# Shaping a minibinder against a bacterial 4Fe-4S dicluster protein

The target was a bacterial 4Fe-4S dicluster domain-containing protein.

Target sequence: MGRNIKERVFLLFPKKVVNYPITAMLIKEKNVFVNILKAEIMPNEDGYMIVDIEGEIKDIEEAKKFLKEKGVSIFPISQKIIINKKECINCGSCTGVCLPGALFLNKKFKLEFKPEKCILCSMCKEACPVGAIEIIG

Starting binder sequence: QSLYRRNKKRLTKGMTLEERRLFYRALGNPKYRKEAFKELKKLLKNKPEVRKRVEKVEKIINEYPEYFDVFYSFKRNFAFLAHKLGLN

Here is the predicted structure of the unmutated complex.
């Protein structure tokens, strides 16, 4: 039974809530698993996280409701990188460092991106000679 | 960052967009490097100064595989190439 799903979200913690253990409360009080992929949390400053929340659909919705009630903003993440097609010249340099194959040149030598394969390593940004790649976070 | 942009400009001086595309492909992707340099040199037949620079770049890449077969950064690679070519 594929009861559990995994949803990747961007969480924004305003500074008035960043000092509270909201992630620990979520894990203890709701029937979900939380895997932190990236976090920038500093005392008394707005903070953010990128997390996977795993559980049954109803439990994930309860977790989101809990987060919103605690003052956390939630945004879906459908893409981890943004390729500026105006700036991209289809050189394919970034594909040389993209080990999971999320970035590749098709048969017409145009750059393609499969976000489901991306592991957020950010090496492609450094490999782009024209600055066409941005990473969220 | 201004040194990076200066090195990039010097290394690609005189290249059209298509020539730069092939140049960056050759530098950044070992899989396509040999074919990309071959095609680039064909396009540069009537640009001997640019072709000579590209041939020097190709020789440096082949001489220093530790820098170019494990590529992660154009900043580092452009700085190394600019140094070996005496552009800095």
């Amino acid at each position: 039974m594929g009861r559990n799903i995994k949803e990747r979200v961007f969480l924004l913690f305003p500074k008035k809530v960043v000092n509270y253990p909201i992630t620990a409360m979520l894990i203890k009080e709701k029937n979900v698993f939380v895997n932190i992929l990236k976090a920038e949390i500093m005392p008394n400053e707005d903070g953010y996280m990128i997390v996977d929340i795993e559980g049954e659909i109803k439990d994930i919705e309860e977790a989101k409701k809990f987060l919103k009630e605690k003052g956390v903003s939630i945004f879906p993440i459908s893409q981890k990188i943004i390729i500026n097609k105006k700036e991209c010249i289809n050189c394919g340099s970034c594909t040389g460092v993209c080990l999971p194959g999320a970035l590749f040149l098709n048969k017409k030598f145009k750059l393609e991106f499969k976000p489901e394969k991306c592991i957020l390593c950010s090496m492609c940004k450094e490999a782009c000679p024209v600055g066409a790649i941005e990473i969220i976070g | 960052q201004s040194l990076y942009r200066r090195n990039k400009k010097r290394l690609t001086k005189g290249m059209t967009l298509e020539e730069r595309r092939l140049f960056y492909r050759a530098l950044g992707n070992p899989k396509y490097r040999k074919e990309a340099f071959k095609e680039l040199k064909k396009l540069l037949k009537n640009k001997p100064e640019v072709r000579k620079r590209v041939e020097k770049v190709e020789k440096i890449i082949n001489e220093y595989p530790e820098y170019f077969d494990v590529f992660y950064s154009f900043k580092r690679n452009f700085a190394f190439l600019a140094h070996k070519l005496g552009l800095n």

All structures and effects described here are a structural model's predictions, plausible but untested by experiment.

## Helix 2 and the binder's loops

The first mutant combined R21F, in the binder's second helix, with F71M, in a loop, and it ranked far lower than the starting design. R21 had hydrogen-bonded to the backbone of target I89 and lain against N90 and C91, while F71 had touched target A127. The mutant could not be placed reliably on the target, and neither replacement could be blamed alone. The starting design remained the parent, the best design so far and the basis for the next mutant.

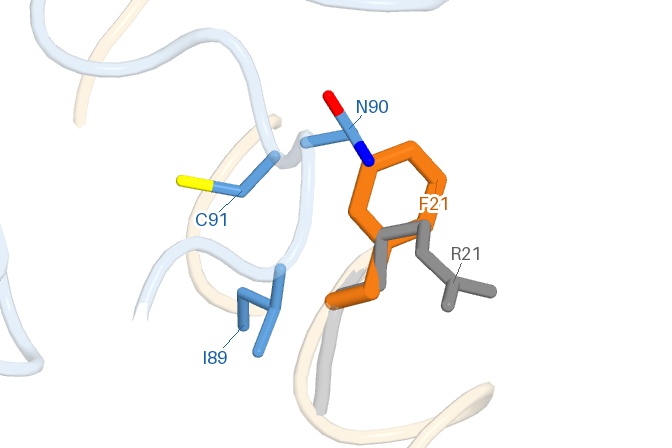
R21F laid onto the parent's pose near target I89, N90 and C91, with the old side chain in gray, the new one in orange and target residues in blue. Only one of the repeated predictions is pictured each time, with dashes for its possible hydrogen bonds; the text goes by what most predictions agree on, which may be fewer bonds.

R25F and G28A, both in helix 2, together brought a large predicted loss. R25 had hydrogen-bonded to the backbone of target N90 and C91 and leaned on C91 and L105, whereas G28 had only grazed target S93 and G96. No dependable binding mode emerged. A phenylalanine side chain cannot donate hydrogen bonds, which offered one explanation, but the added methyl group at position 28 may also have mattered.

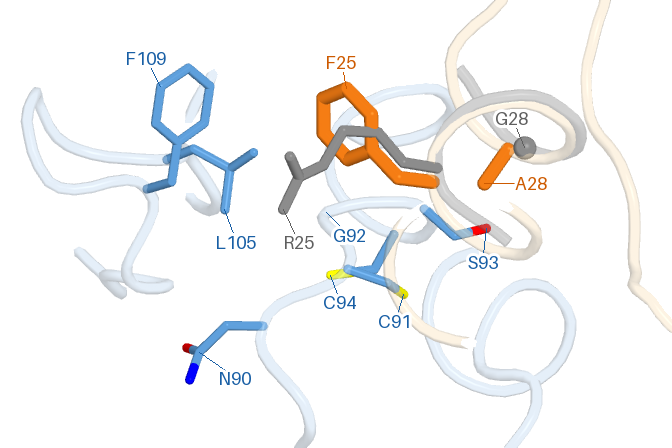
R25F and G28A laid onto the parent's pose, with target N90 through C94, L105 and F109.

Pairing Y24L in helix 2 with N29T in the following loop was predicted to destabilize the complex severely. The ring of Y24 had rested on target I89, C91 and P129, and N29 had hydrogen-bonded to target T95 and the backbone of G92. Both replacements shortened a side chain's reach, and the binder's position became uncertain. This mutant could not separate their effects.

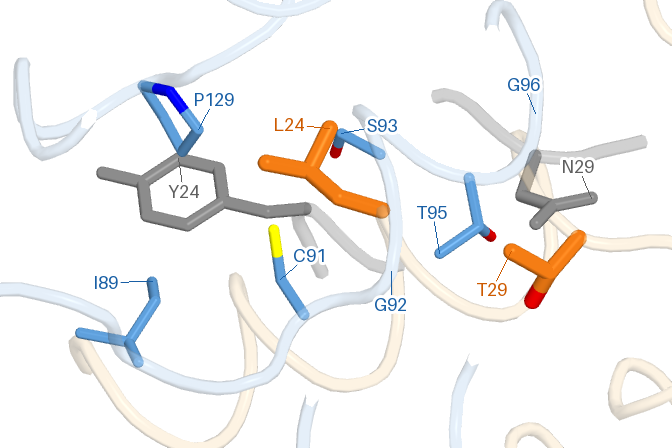
Y24L and N29T, with target residues including I89, C91, G92, T95 and P129.

The loop replacement F71Y ranked about level with the parent and was not kept. The ring left target A127 for target L12 and F75. Elsewhere, binder R25 reached target F109, and binder F74 formed a backbone-to-backbone hydrogen bond with target E126. These new contacts did not add up to a predicted advantage.

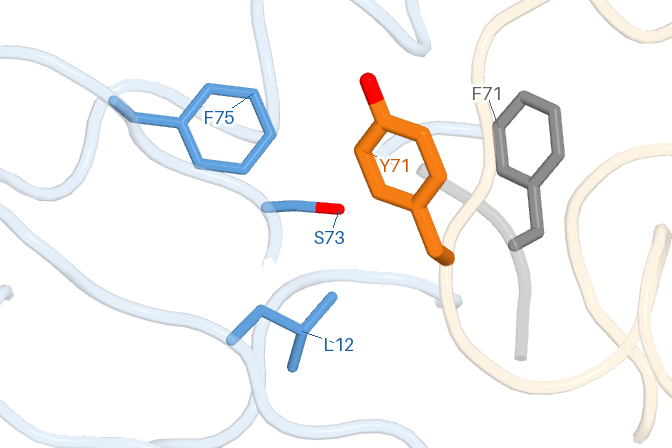
F71Y near target L12, S73 and F75, with the parent laid onto the new pose.

R21Y, alone in helix 2, underperformed badly in silico. The arginine's contacts with target I89, N90 and C91 gave way to a complex too uncertain to interpret. Tyrosine has bulk and can donate a hydrogen bond, but its rigid, neutral ring was probably a poor substitute for a flexible, positively charged side chain reaching toward the target's backbone.

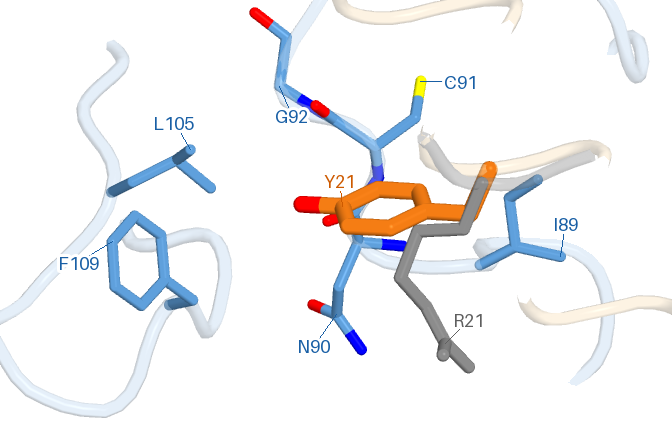
R21Y laid onto the parent's pose, with target I89 through G92, L105 and F109.

One helical turn along, Y24H was predicted to diminish binding sharply. Tyrosine had covered the largely nonpolar patch formed by target I89, C91 and P129, and with histidine the model found no convincing placement. Aromatic character alone seemed insufficient, perhaps because the imidazole ring was too small and polar for this surface.

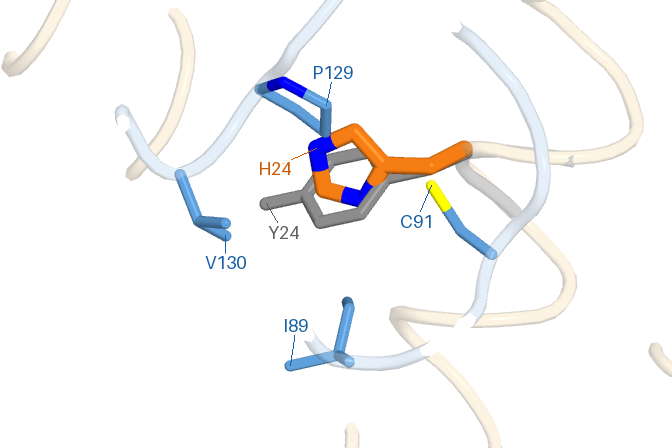
Y24H laid onto the parent's pose, beside target I89, C91, P129 and V130.

A large predicted loss also followed R21S. The mutant had no trustworthy pose to inspect, but serine was presumably too short to reach the backbone of target I89 or to lie along N90 and C91. A small polar residue had now fared as poorly as a large aromatic one, which suggested a need for arginine's particular combination of length and hydrogen-bond donors.

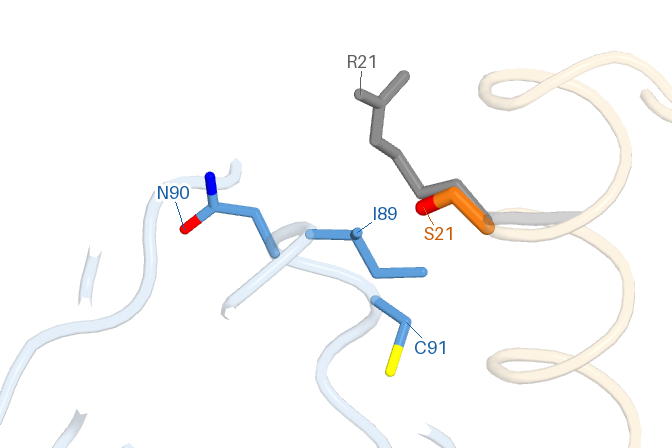
R21S laid onto the parent's pose, beside target I89, N90 and C91.

In the loop after helix 2, N29Y ranked far below the parent. The compact amide of asparagine had made hydrogen bonds to target G92 and T95 while sitting against G96. The tyrosine mutant settled into no clear arrangement, possibly because a long ring could neither fit so close to the target nor reproduce those polar contacts.

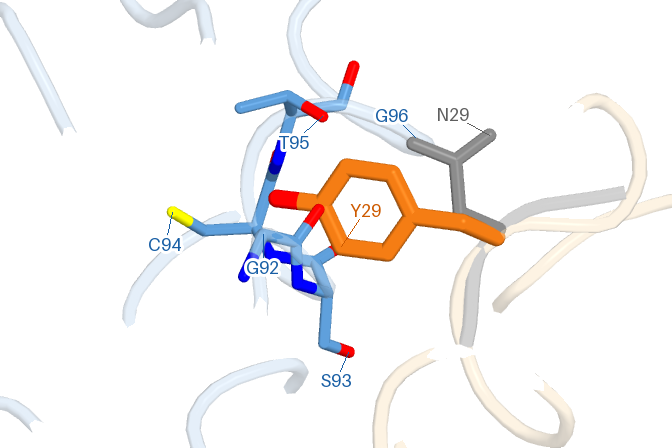
N29Y laid onto the parent's pose, with target G92 through G96.

Y24F in helix 2, combined with the loop replacement Y72R, left predicted binding essentially unchanged. F24 covered target I89, C91 and P129 just as tyrosine had, suggesting that the hydroxyl was dispensable. Y72 had only brushed target V97, E126 and A127, and R72 merely skimmed E126. Binder F74 again gained a backbone hydrogen bond to target E126, but the parent stayed in place.

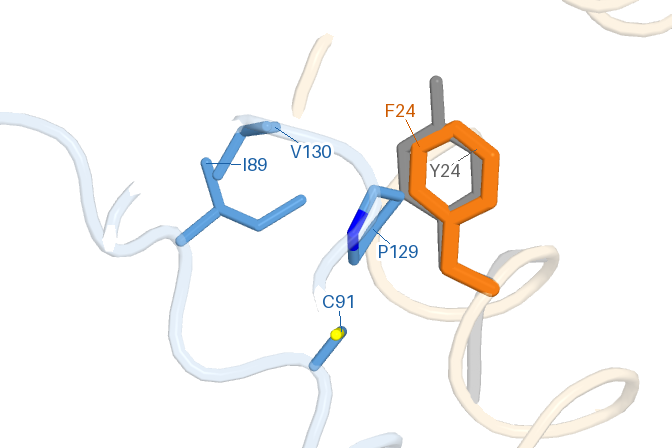
Y24F beside target I89, C91, P129 and V130.

The mutant with two loop replacements, N29I and F71L, underperformed in silico. I29 touched target G92 and S93 but made none of the asparagine's hydrogen bonds. Position 71 moved from target A127 to the nonpolar V97, L99 and M123, and binder Y4 lost its hydrogen bond to the backbone of target P129. The lost polar contacts may have outweighed the new packing, although each replacement's share was unresolved.

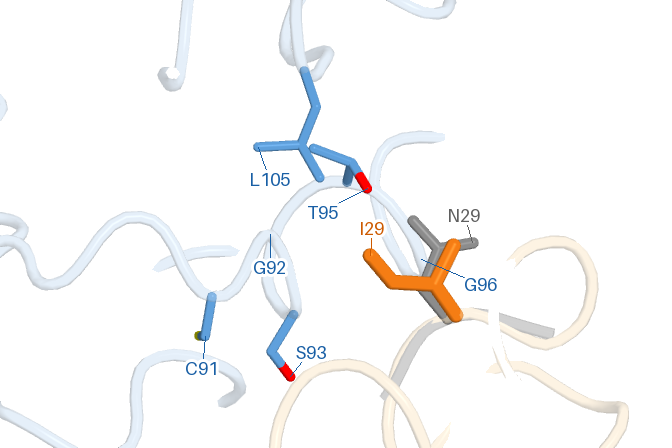
N29I near target residues including G92, S93, T95 and G96, with the parent laid onto the new pose.

Tested by itself, Y24L was predicted to destabilize the complex greatly, so the earlier loss with N29T had not required that second replacement. Where tyrosine had spanned target I89, C91 and P129, leucine yielded no reliable contacts to examine. Taken with the histidine and phenylalanine mutants, this suggested that the patch favored a side chain that was broad and flat as well as hydrophobic.

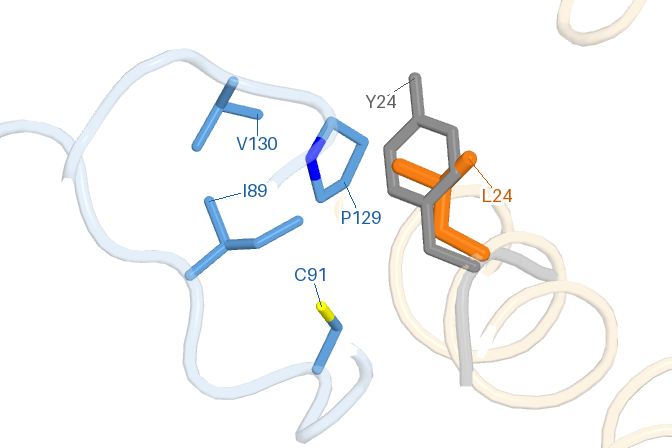
Y24L laid onto the parent's pose, beside target I89, C91, P129 and V130.

At the neighboring position, R25V produced a steep predicted loss. Valine could not supply the arginine's hydrogen bonds to the backbone of target N90 and C91, and it was probably too short to reach L105. The binding geometry was left unresolved, as it had been in the mutant containing R25F. Both results were consistent with a need for a long hydrogen-bond donor.

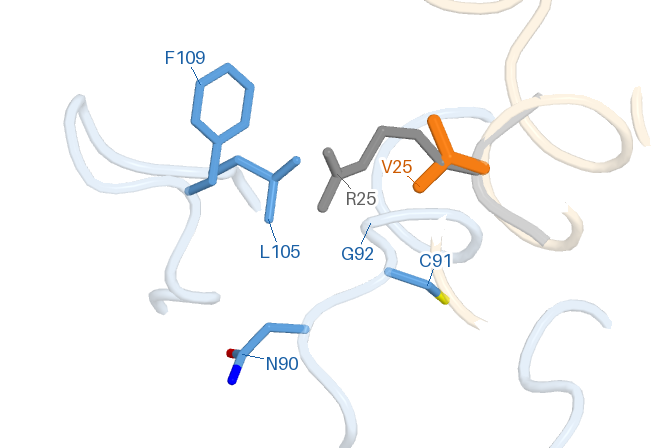
R25V laid onto the parent's pose, with target N90, C91, G92, L105 and F109.

## Helix 1 and target P129

K8V, in the binder's first helix, ranked about the same as the parent and was not carried forward. The lysine had hydrogen-bonded to the backbone of target P129, whereas valine made no lasting contact. Binder N29 also lost its bond to target G92, while binder F71 picked up target L12, D46 and L99. Either those two bonds contributed little, or the added packing compensated for them.

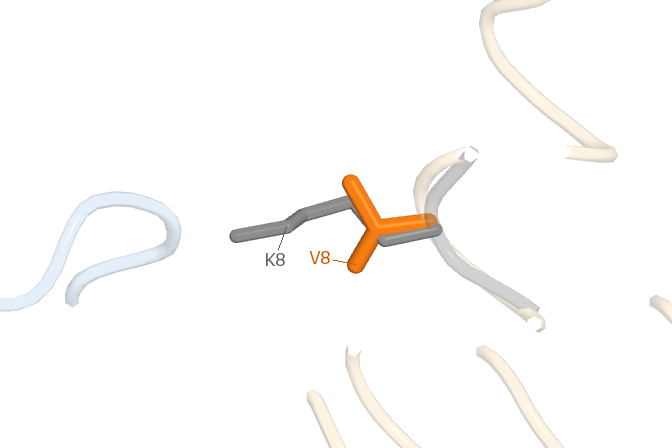
K8V, with the parent laid onto the new pose and no target residue near enough to draw.

Reversing the charge with K8E was predicted to diminish binding. Like valine, glutamate gave up the bond to target P129 and found no steady partner, although binder F74 gained a backbone hydrogen bond to target E126. The missing lysine bond could not explain why these two mutants differed. Negative charge may have been unfavorable here, but the contacts identified no specific repulsion.

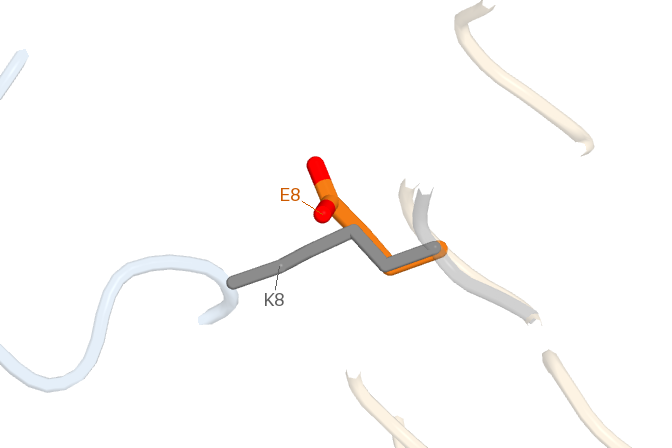
K8E, with the parent laid onto the new pose and no target residue near enough to draw.

## The target surface around C91, S93 and A127

G28H in helix 2, together with the loop replacement Y72W, ranked lower than the parent. H28 settled against target S93, which glycine had hardly touched, while W72 had no persistent contact in place of the tyrosine's glancing ones. Backbone hydrogen bonds appeared from binder Y24 to target S93 and from binder F74 to target E126, but binder Y4 lost its bond to target P129. This mixed exchange did not clearly explain the result.

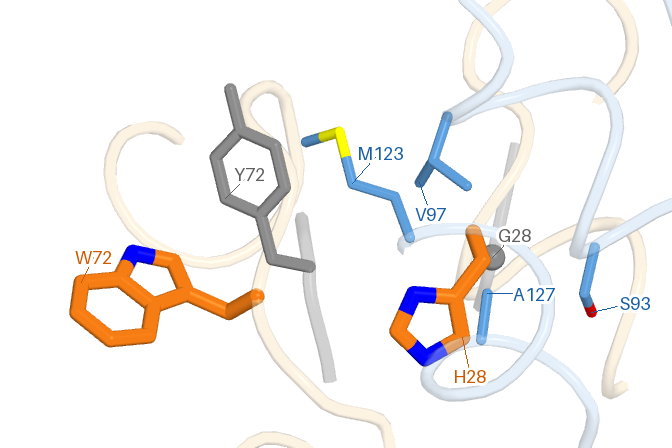
G28H and Y72W, with target S93, V97, M123 and A127.

Y24W, in helix 2, outperformed the parent in silico and became the new parent. The indole kept contact with target C91 and P129 but not I89. Binder R25 and Y32 both reached target F109, and binder Y4 moved its hydrogen bond from the backbone of target P129 to that of E126. Meanwhile, binder N29 lost its bond to target G92, and binder F74 left target S93. The result fitted a preference for a broad, mostly nonpolar ring, though the predicted gain may have come partly from these surrounding adjustments.

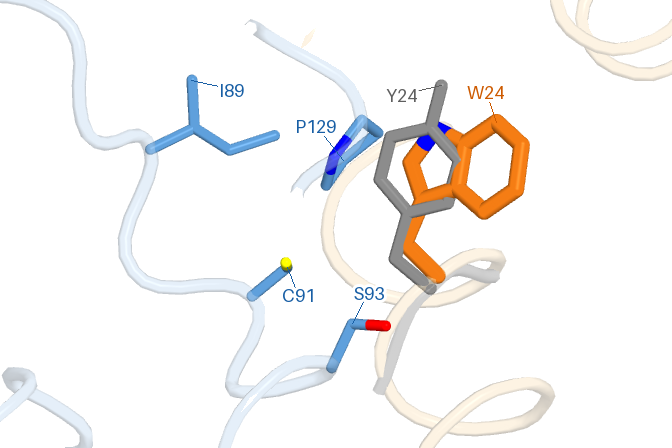
Y24W near target I89, C91, S93 and P129, with the previous binder laid onto the new pose.

The next mutant combined the reversion W24Y with F74S in helix 5, and it was predicted to boost binding over the tryptophan parent. Y24 again covered target I89, C91 and P129, now with a backbone hydrogen bond to S93. Where F74 had rested on target E126 and A127, S74 made a backbone-to-backbone hydrogen bond with E126, bonded to the backbone of A127 and touched P129.

The whole pose shifted. Binder Y4 returned from target E126 to P129, binder N29 recovered its bond to target G92, and binder Y72 met target A127. Binder F71 and K75 let go of target V97 and E126, respectively. A small polar residue plausibly let helix 5 engage backbone groups that a phenyl ring could not satisfy. This mutant became the parent.

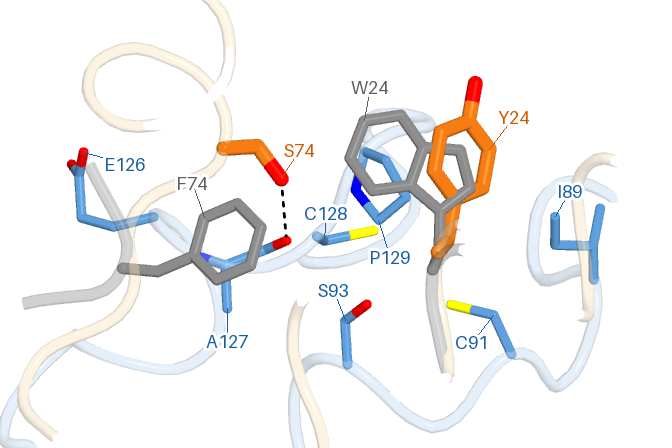
W24Y and F74S, with target I89, C91, S93 and E126 through P129.

R21Y, tried again on the parent carrying S74, gave a large predicted loss and was discarded. R21 had still been bonded to the backbone of target I89 and nestled against N90 and C91, and without it the model again could not seat the binder with any certainty. The new hydrogen bonds from helix 5 apparently did not make this arginine expendable.

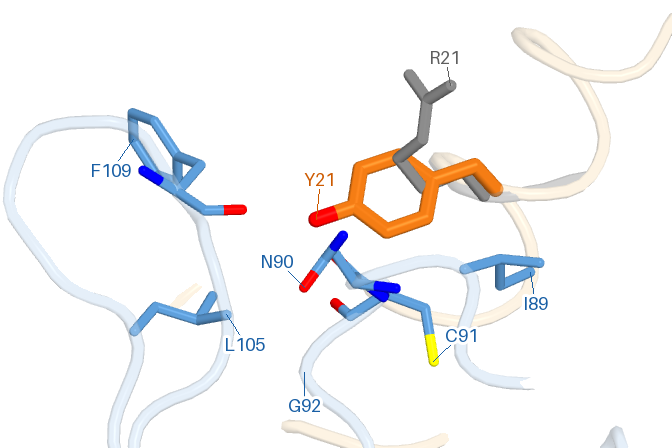
R21Y laid onto the pose of the S74 parent, with target I89 through G92, L105 and F109.

## The whole interface

The best design overall was the mutant made by W24Y and F74S: QSLYRRNKKRLTKGMTLEERRLFYRALGNPKYRKEAFKELKKLLKNKPEVRKRVEKVEKIINEYPEYFDVFYSSKRNFAFLAHKLGLN

It ranked far higher than the starting design, and its interface was predicted with confidence. Because position 24 had returned to tyrosine, F74S was the only difference from the start, so the overall predicted gain belonged to that replacement.

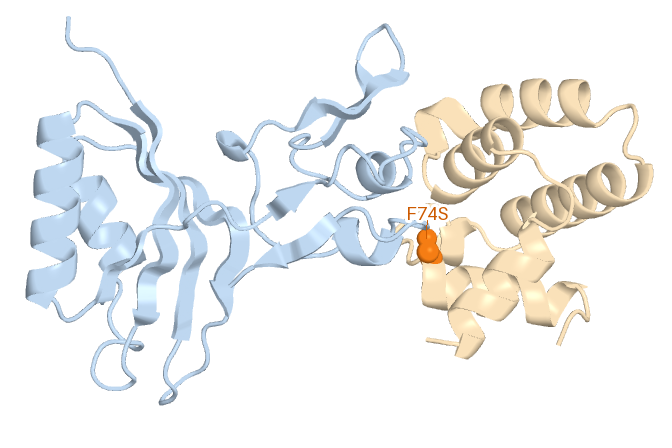
The final complex, with the target in pale blue, the binder in pale orange and the side chain changed by F74S as orange spheres.

The predictions favored a binder that offered hydrogen bonds to the target's backbone on either side of a small nonpolar patch. Helix 2 carried much of this interface, with arginines at binder positions 21 and 25 engaging the target loop from I89 to C91. Every mutant that replaced either one ranked far lower. Position 24 called for a broad aromatic ring over target C91 and P129: tyrosine and tryptophan served, as did phenylalanine in a double mutant, while leucine and histidine brought large predicted losses.

Compact polar residues were preferred at two other binder sites, asparagine at 29 beside target T95 and serine at 74 against the backbone of target E126 and A127. Binder positions 8, 71 and 72 appeared more forgiving, each accepting at least one replacement with little predicted change. On this evidence, the things to avoid were losing either arginine, shrinking or removing the ring at 24, putting a bulky ring at 29 or 74, and introducing a negative charge at 8.